Nanobody changes against a polymerase nucleotidyl transferase domain-containing protein

The nanobody covered a patch of the target, a polymerase nucleotidyl transferase domain-containing protein, where a proline-containing loop ran into a sheet of hydrophobic and acidic side chains. All structures and binding effects here were computed, not measured, and may be mistaken.

Target: MGEQASHLLFETNSDICLNVSSNHFVATLPPPPQGDLYQCAIFLHEELNKAQVPYYFCGGFACINVGMTARTTSDIDIAVPNHHGYNTLLGILSQPPFIQDSTGTLPKDSYYFYVESKDNFVEVDGIIAGFMAFPSIDDATIVQVGKPPGMQLNFLEPAGLLRLKLSGWANQTRRTGPKRAGDMSDITSIRDLLISNEVKMDLKGLKSDMANGLRDWVREFKDLQKWQMLDKNFKG

Starting nanobody: EVQLVESGGGLVQAGGSLRLFCAASGFLSSDYYGAWLRQAPGKRREWVALINPGGNTQYADSVKDRFTISRDNAKNTVSLQMNSLKPEDTAIYFCARFKIKRKVLWGQGTQVTVSS

Computed backbone of the complex, before any changes:
């Protein structure tokens, strides 16, 4: 028996469609509200496209937009293909409208996008795709947000986001620190989204910190049966 | 409440120069950024130049090598030297002073008009 066609999309009041005849899904989600994070994401999308650098958004921003997490975040995590793509991203972040924070107190610069309408700063963190737990651009499955022919922002798909969050949960400092509440919300919301859409994942075959993170999660929350709805062969 | 006042704007022929000044009415600690932005008719306000507390600068590509931002912490001022002006530089220029993740202080703006 082959695996059932995956459907990670949900239908809203917009023109969202799920093409169940293929092995990939394109979310035709409405643009997010005109918020500070969305304005920054649009600018990054446009600059990276001009430079012909592919990307995907991940982290908390992505969990909110495609993982249905009911929380807020103040930063954007963006993955780019390699050292060349990363240097291109830093070039973009080192020029207006971005603000490079290199006051000399830290070995690493921070990068901010100022959103005038909100009087707020959005921090941008760049990541090299294919390094550590982050899938390469070629291996990543992408959900696009926005309606053609308009702007379409690229997000790592929910199962990919869940794998990253489980990898993070293996880090005891992170799971007991200020990120704990957000990570709990993200993991719970994305898992439940996948369950409600009858999506399956290979949890038994998770590697390294992803497997350790899931094991630690199940030990703490005693919810093995929910995870088995994603993979009946997963034993804990 | 600290107020920012821009000065130095006006009408200039293409190829000319102007120097804008931004004065603060009260104390700003040395860890404030300084910035100049501009808004052309019908356009969104755009960042033109930025100077961090350590004196490092960032410029929009459209003004790089023609404009120079500088600061004088003793006088609480930030200036913008604008050389080789083009008609495309015509805009209302705004001064901003801020710390990261704090409220941005804005000036009222000063008109710069570059005639051909």
């Amino acid at each position: 028996m082959g695996e059932q066609a995956s459907h990670l999309l949900f239908e809203t009041n917009s023109d969202i469609c799920l093409n169940v005849s293929s092995n990939h899904f394109v979310a035709t989600l409405p643009p997010p509200p005109q918020g500070d994070l969305y304005q920054c994401a649009i600018f990054l999308h446009e600059e990276l496209n001009k430079a012909q650098v592919p990307y995907y958004f991940c982290g908390g921003f992505a969990c909110i937009n495609v993982g249905m997490t009911a929380r807020t975040t103040s930063d954007i995590d963006i993955a780019v293909p390699n050292h060349h793509g990363y240097n291109t991203l830093l070039g973009i972040l080192s020029q207006p409208p971005f603000i490079q924070d290199s006051t000399g107190t830290l070995p690493k610069d921070s990068y901010y996008f100022y959103v005038e309408s909100k009087d707020n700063f959005v921090e941008v963190d760049g990541i090299i795709a294919g390094f550590m737990a982050f899938p390469s651009i070629d291996d990543a499955t992408i959900v696009q947000v926005g309606k053609p022919p308009g702007m379409q922002l690229n997000f790592l798909e929910p199962a990919g986001l869940l794998r990253l969050k489980l990898s993070g949960w293996a880090n005891q400092t992170r799971r007991t620190g200020p990120k704990r509440a957000g990570d709990m919300s993200d993991i719970t919301s994305i898992r439940d989204l996948l369950i409600s859409n009858e999506v399956k994942m290979d949890l038994k075959g998770l590697k390294s910190d992803m497997a350790n993170g899931l094991r630690d999660w199940v030990r703490e929350f005693k919810d093995l049966q929910k995870w088995q709805m994603l993979d009946k062969n997963f034993k804990g | 409440e600290v107020q920012l006042v821009e000065s130095g704007g006006g009408l200039v022929q293409a190829g000319g120069s102007l120097r804008l000044f931004c004065a603060a009415s009260g104390f700003l600690s040395s860890d404030y950024y300084g910035a100049w932005l501009r808004q052309a008719p019908g356009k969104r306000r755009e960042w033109v130049a930025l100077i961090n507390p350590g004196g490092n600068t960032q410029y929009a590509d459209s003004v790089k090598d023609r404009f120079t931002i500088s600061r004088d912490n003793a006088k609480n001022t930030v200036s913008l030297q604008m050389n080789s002006l083009k008609p495309e530089d015509t805009a209302i220029y705004f001064c901003a002073r801020f710390k990261i993740k704090r409220k941005v202080l804005w000036g009222q703006g000063t008109q710069v008009t570059v005639s051909s």

Residues were numbered sequentially along each chain, without an antibody scheme. Every change was made in the nanobody, and each mutant was compared with the template, the best design at that point.

Mutant 1. Tyr33Asp replaced a CDR1 ring that lay against target Ile99. In the template, the change seemed unfavorable to predicted binding, and it was dropped. No reliable pose emerged, but a small charged group was probably a poor cover for isoleucine.

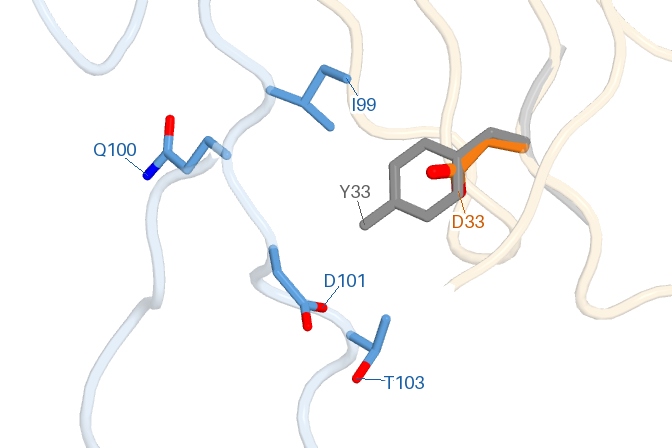
Tyr33Asp laid onto the template's pose near target Ile99 and Asp101, with the old side chain gray, the new one orange and target residues blue. Each close-up shows one of several predicted models, with close polar atoms joined by dashes; some don't hold up in repeat predictions, and the text doesn't count them.

Mutant 2. Asn52Gln/Gly54Asn altered CDR2, where Asn52 only grazed target Ser102 and Gly54 had no steady contact. What the pair produced was tighter predicted binding, and it became the template. Gln52 hydrogen-bonded to the target backbone at Gln100 and Ser102 and to the Ser102 side chain, and lay against Asp101. Asn54 met target Thr103, while nanobody Asn56 gained a hydrogen bond to Ser102. Longer polar side chains probably reached this loop better, though their contributions were not separated.

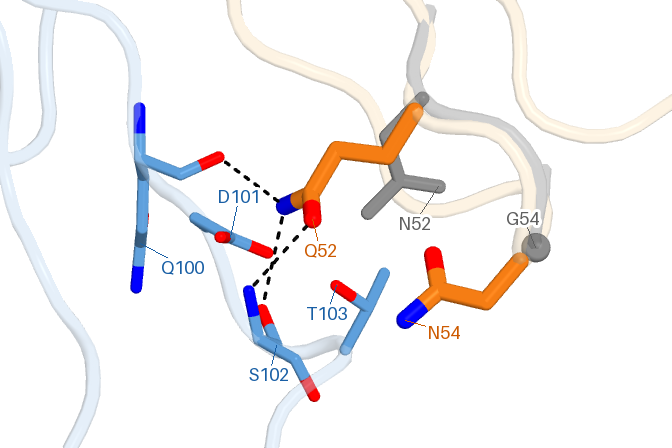
Asn52Gln/Gly54Asn beside target Gln100, Asp101, Ser102 and Thr103.

Mutant 3. Val104Ala shortened a CDR3 residue that rested on target Tyr114 and Phe121 and hydrogen-bonded through its backbone to Asp119. Incorporating it reduced predicted affinity, so valine stayed. Alanine scarcely reached Tyr114 and Asp119, probably leaving the aromatic surface underfilled. Nanobody Trp47 also shifted from target Tyr114 toward Gln95 and Phe98, and Asn56 lost its bond to Ser102.

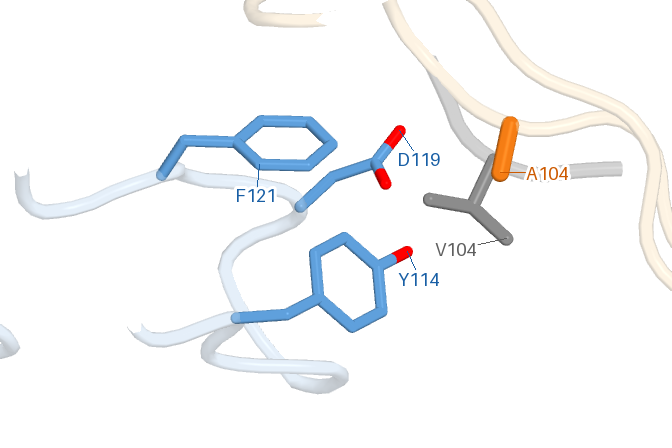
Val104Ala near target Tyr114, Asp119 and Phe121.

Mutant 4. Val104Ile added a carbon to the same valine, against target Tyr114 and Phe121. This seemed highly unfavorable to modelled binding, and the template was kept. The complex could not be placed with confidence. Taken with the alanine result, this suggested a space closely fitted to valine.

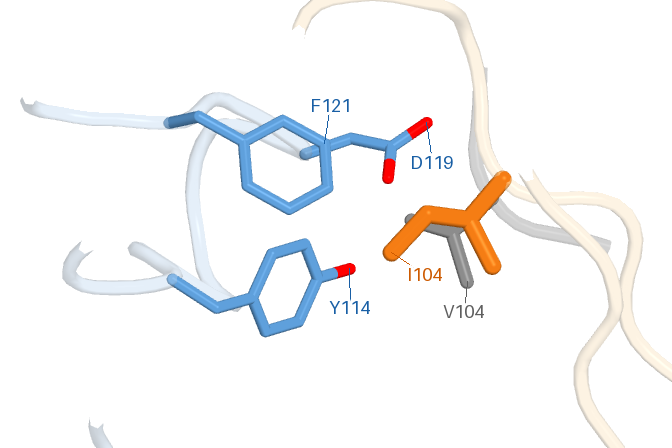
Val104Ile near target Tyr114, Asp119 and Phe121.

Mutant 5. Leu50Ile moved the branch point of a CDR2 side chain that touched target Ile99. The result was tighter predicted binding, and the change was carried forward. Ile50 contacted Pro96 as well as Ile99. Branching nearer the backbone may have suited this hydrophobic spot.

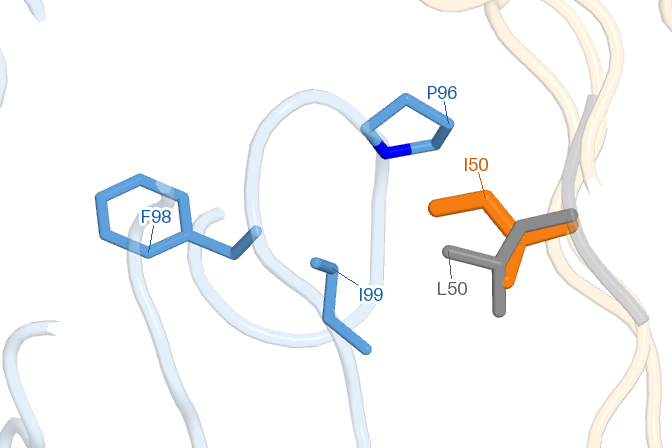
Leu50Ile beside target Pro96, Phe98 and Ile99.

Mutant 6. Tyr33Phe/Tyr59Asp changed two tyrosines. In this template Tyr33 covered target Ile99 and hydrogen-bonded to Asp101 and the Gln100 backbone, while Tyr59 in CDR2 brushed Gln95 and Pro96. Incorporating the pair boosted predicted affinity, making it the new template. Phe33 lay against Ile99 and Asp101 without those bonds, and Asp59 remained peripheral. Nanobody Pro53 gained contact with target Thr103, and nanobody Lys101 formed a salt bridge with Glu123. The ring at 33 apparently mattered more than its hydroxyl, but neither change could be credited alone.

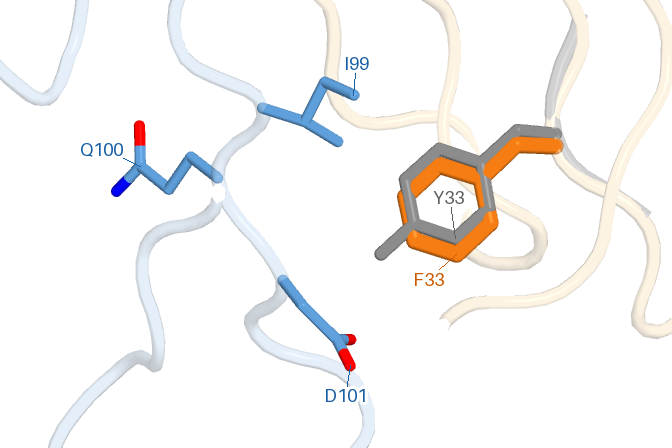
Tyr33Phe beside target Ile99, Gln100 and Asp101.

Mutant 7. Phe33Lys/Arg102Val replaced the ring over target Ile99 and Asp101, along with a CDR3 arginine that only skimmed Asp119 and Phe121. The pair seemed very unfavorable to predicted binding and was discarded. It gave no dependable pose. As with aspartate, a charge at 33 probably suited Ile99 poorly, although losing the arginine may have contributed.

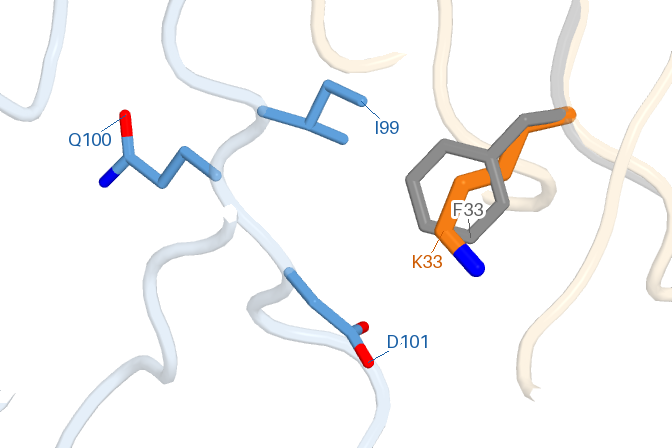
Phe33Lys laid onto the template's pose near target Ile99, Gln100 and Asp101.

Mutant 8. Gln52Leu/Lys101Pro removed the amide bonded to target Gln100 and Ser102 and the CDR3 lysine paired with Glu123. What this produced was much weaker computed binding, and the template stood. Leu52 touched target Asp101, Ser102 and Thr103, but its side chain could not hydrogen-bond. Pro101 hardly met Phe121, and nanobody Trp106 lost contact with target Glu116. Lost polar pairing or a proline-distorted CDR3 could have explained the drop.

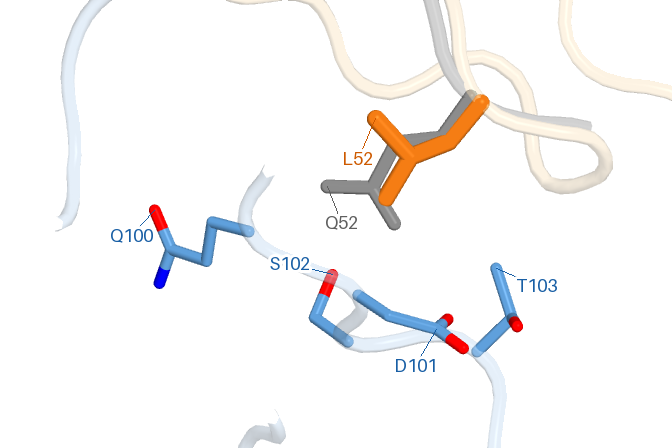
Gln52Leu beside target Gln100, Asp101, Ser102 and Thr103.

Mutant 9. Ile50Val/Pro53Ala trimmed two CDR2 residues, which touched target Ile99 and Thr103 respectively. Incorporating them lowered predicted affinity, and neither was kept. Both smaller side chains made only faint contact with those partners, so looser packing was the likely cost.

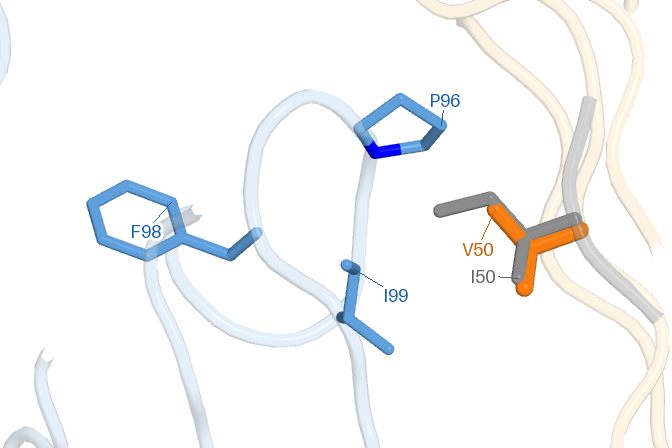
Ile50Val beside target Pro96, Phe98 and Ile99.

Mutant 10. Gln58Asp/Val104Arg changed the valine on target Tyr114 and Phe121 together with a CDR2 glutamine. Gln58 had hydrogen-bonded to the target backbone at Ser94, Phe98 and Gln100, and touched Pro96, Ile99 and Gln100. The pair appeared strongly unfavorable to predicted binding and was dropped. No trustworthy pose was found. Aspartate lacked glutamine's reach and hydrogen-bond donor, and arginine was probably too large for valine's space; either might have sufficed.

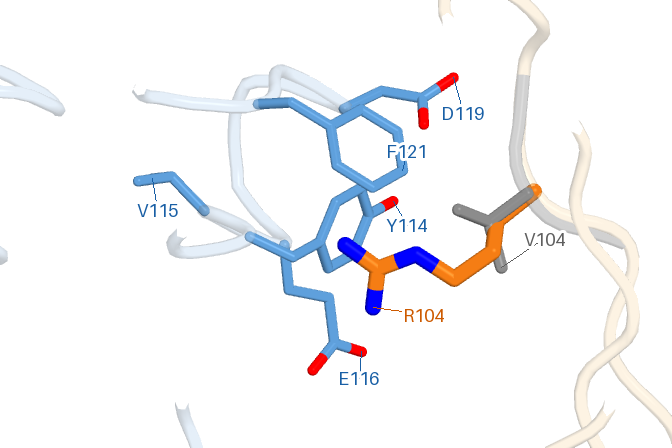
Val104Arg laid onto the template's pose near target Tyr114, Glu116, Asp119 and Phe121.

Mutant 11. Phe98Ser/Val104Ile altered CDR3, where nanobody Phe98 contacted target Ile99 and Phe121, and Val104 contacted Tyr114, Phe121 and Asp119. Much weaker predicted binding resulted, so the template remained. The pose was again uncertain. Removing the ring plausibly uncovered hydrophobic surface, but Val104Ile had already caused a large loss alone, leaving the serine's effect unknown.

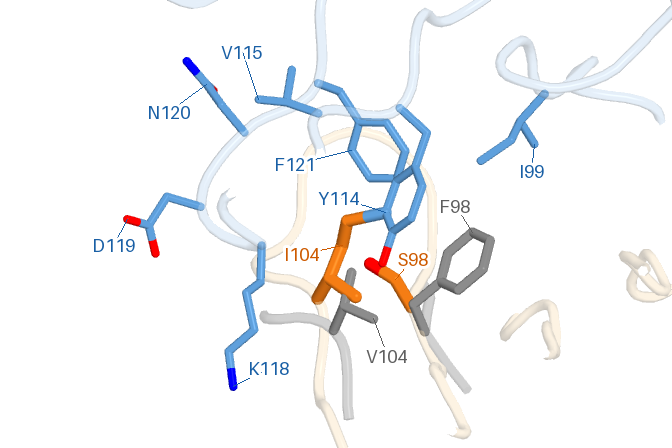
Phe98Ser/Val104Ile near target Ile99, Tyr114, Asp119 and Phe121.

Mutant 12. Gln52Arg/Gln58Asn replaced both glutamines that bonded to the target backbone, Gln52 at Gln100 and Ser102, and Gln58 at Ser94, Phe98 and Gln100. Incorporating the pair sharply reduced predicted affinity, and it was set aside. Arg52 touched Gln100 and bonded to Ser102, but without the backbone bonds. Asn58 bonded to Gln100 and kept a backbone bond only at Ser94, while nanobody Asn54 left target Thr103. Polarity apparently was not enough without glutamine's length and shape.

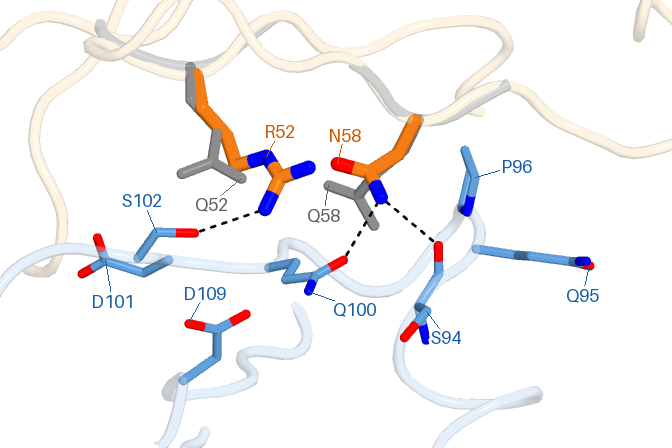
Gln52Arg/Gln58Asn near target Ser94, Pro96, Gln100 and Ser102.

Mutant 13. Gln52Ser/Ile100Ser shortened the glutamine bonded to target Gln100 and Ser102 and a CDR3 isoleucine resting on Tyr112 and Phe121. This seemed highly unfavorable to modelled binding and was not adopted. The model settled on no convincing pose. Serine was probably too short at 52 and too small and polar at 100, though the effects could not be separated.

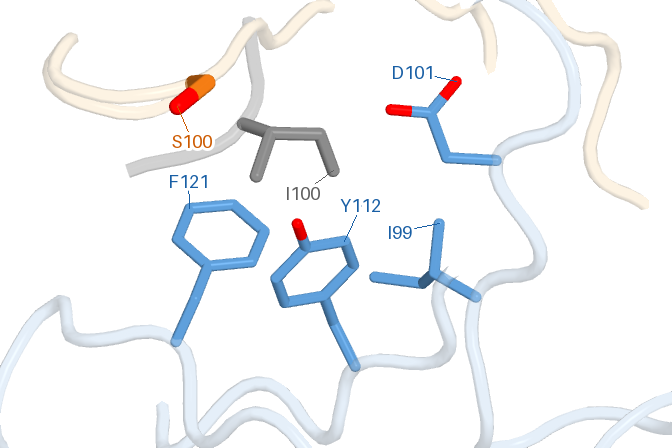
Ile100Ser laid onto the template's pose near target Ile99, Tyr112 and Phe121.

Mutant 14. Ile50Leu/Arg102Leu replaced the isoleucine, now touching only target Ile99, and the arginine at the edge of Asp119 and Phe121. What the pair produced was weaker predicted binding, so the template was retained. Leu50 contacted both Pro96 and Ile99, and Leu102 grazed Phe121. The loss agreed with the earlier preference for isoleucine, but the contacts did not explain it, and reaching Pro96 was not unique to isoleucine.

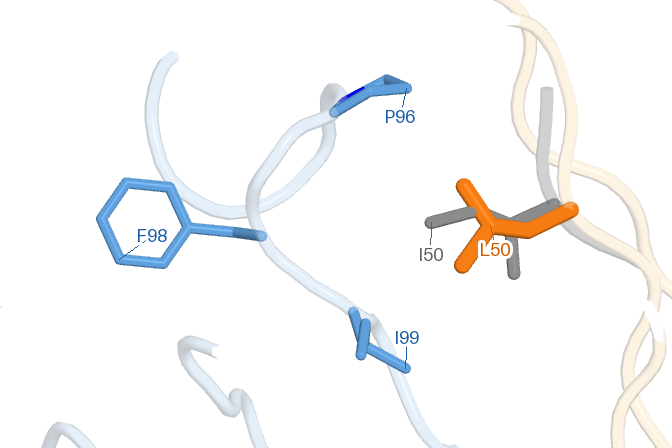
Ile50Leu beside target Pro96, Phe98 and Ile99.

Mutant 15. Gln52Asn/Ile100Val took one carbon each from the glutamine bonded to target Gln100 and Ser102 and the isoleucine on Tyr112 and Phe121. Incorporating both reduced predicted affinity, and they were dropped. Asn52 bonded to Ser102 but missed the backbone, Val100 kept only Tyr112, and nanobody Asn54 lost target Thr103. New contacts from nanobody Ile50 to target Pro96 and from Lys101 to Tyr112 apparently did not make up for the shorter reach.

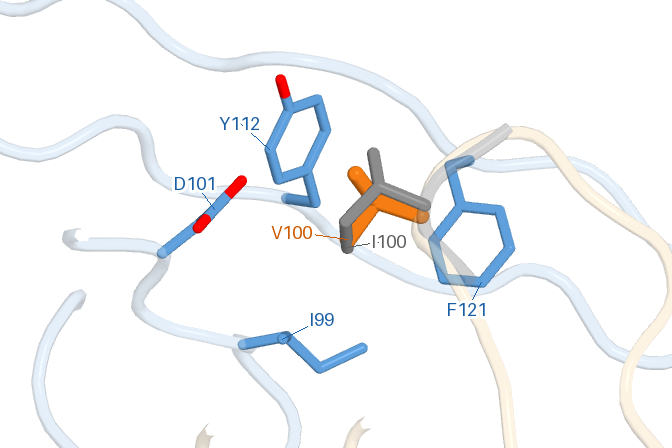
Ile100Val near target Ile99, Tyr112 and Phe121.

Mutant 16. Asp59Gly removed a side chain that lightly brushed target Gln95 and Pro96. It seemed inconsequential for predicted binding, and the template kept aspartate. Glycine was just as marginal, suggesting that the charge at 59 contributed little.

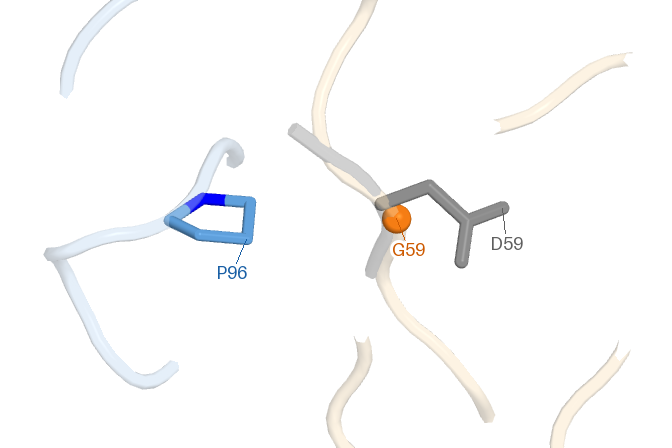
Asp59Gly near target Pro96.

The best design was mutant 6, carrying Tyr33Phe/Leu50Ile/Asn52Gln/Gly54Asn/Tyr59Asp. It was predicted to bind far better than the starting nanobody, with moderate confidence in its modelled interface.

Final nanobody: EVQLVESGGGLVQAGGSLRLFCAASGFLSSDYFGAWLRQAPGKRREWVAIIQPNGNTQDADSVKDRFTISRDNAKNTVSLQMNSLKPEDTAIYFCARFKIKRKVLWGQGTQVTVSS

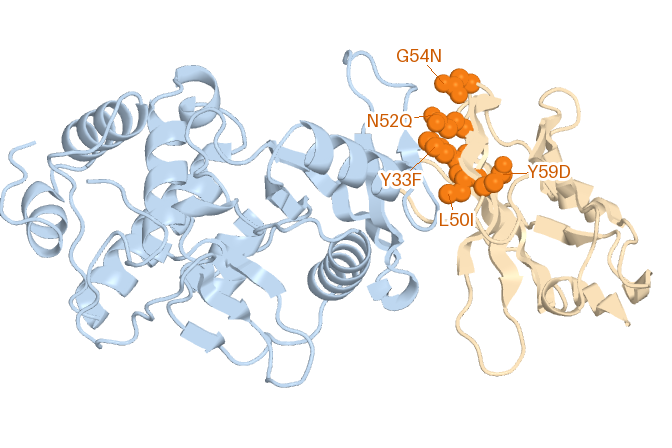
The whole final complex, with the target pale blue, the nanobody pale orange and side chains that differ from the start as orange spheres.

The predictions favored closely fitted hydrophobic side chains over target Ile99, Tyr112, Tyr114 and Phe121. On the nanobody, that meant an aromatic ring at 33, isoleucine at 50 and valine at 104, with Phe98 and Ile100 supported less directly by paired changes. Along the target stretch from Ser94 to Thr103, they favored glutamines at 52 and 58 that could reach the backbone, with Pro53, Asn54 and Asn56 alongside. Nanobody Lys101 paired with target Glu123. Framework Arg45 paired with Glu116, and Trp47 and Trp106 lay against Tyr114, although these framework residues were never varied. Position 59 tolerated glycine as well as aspartate. The predictions argued against charge at 33, anything smaller or larger than valine among the residues tried at 104, and combinations that shortened the hydrophobic contacts or gave up the glutamines' backbone hydrogen bonds.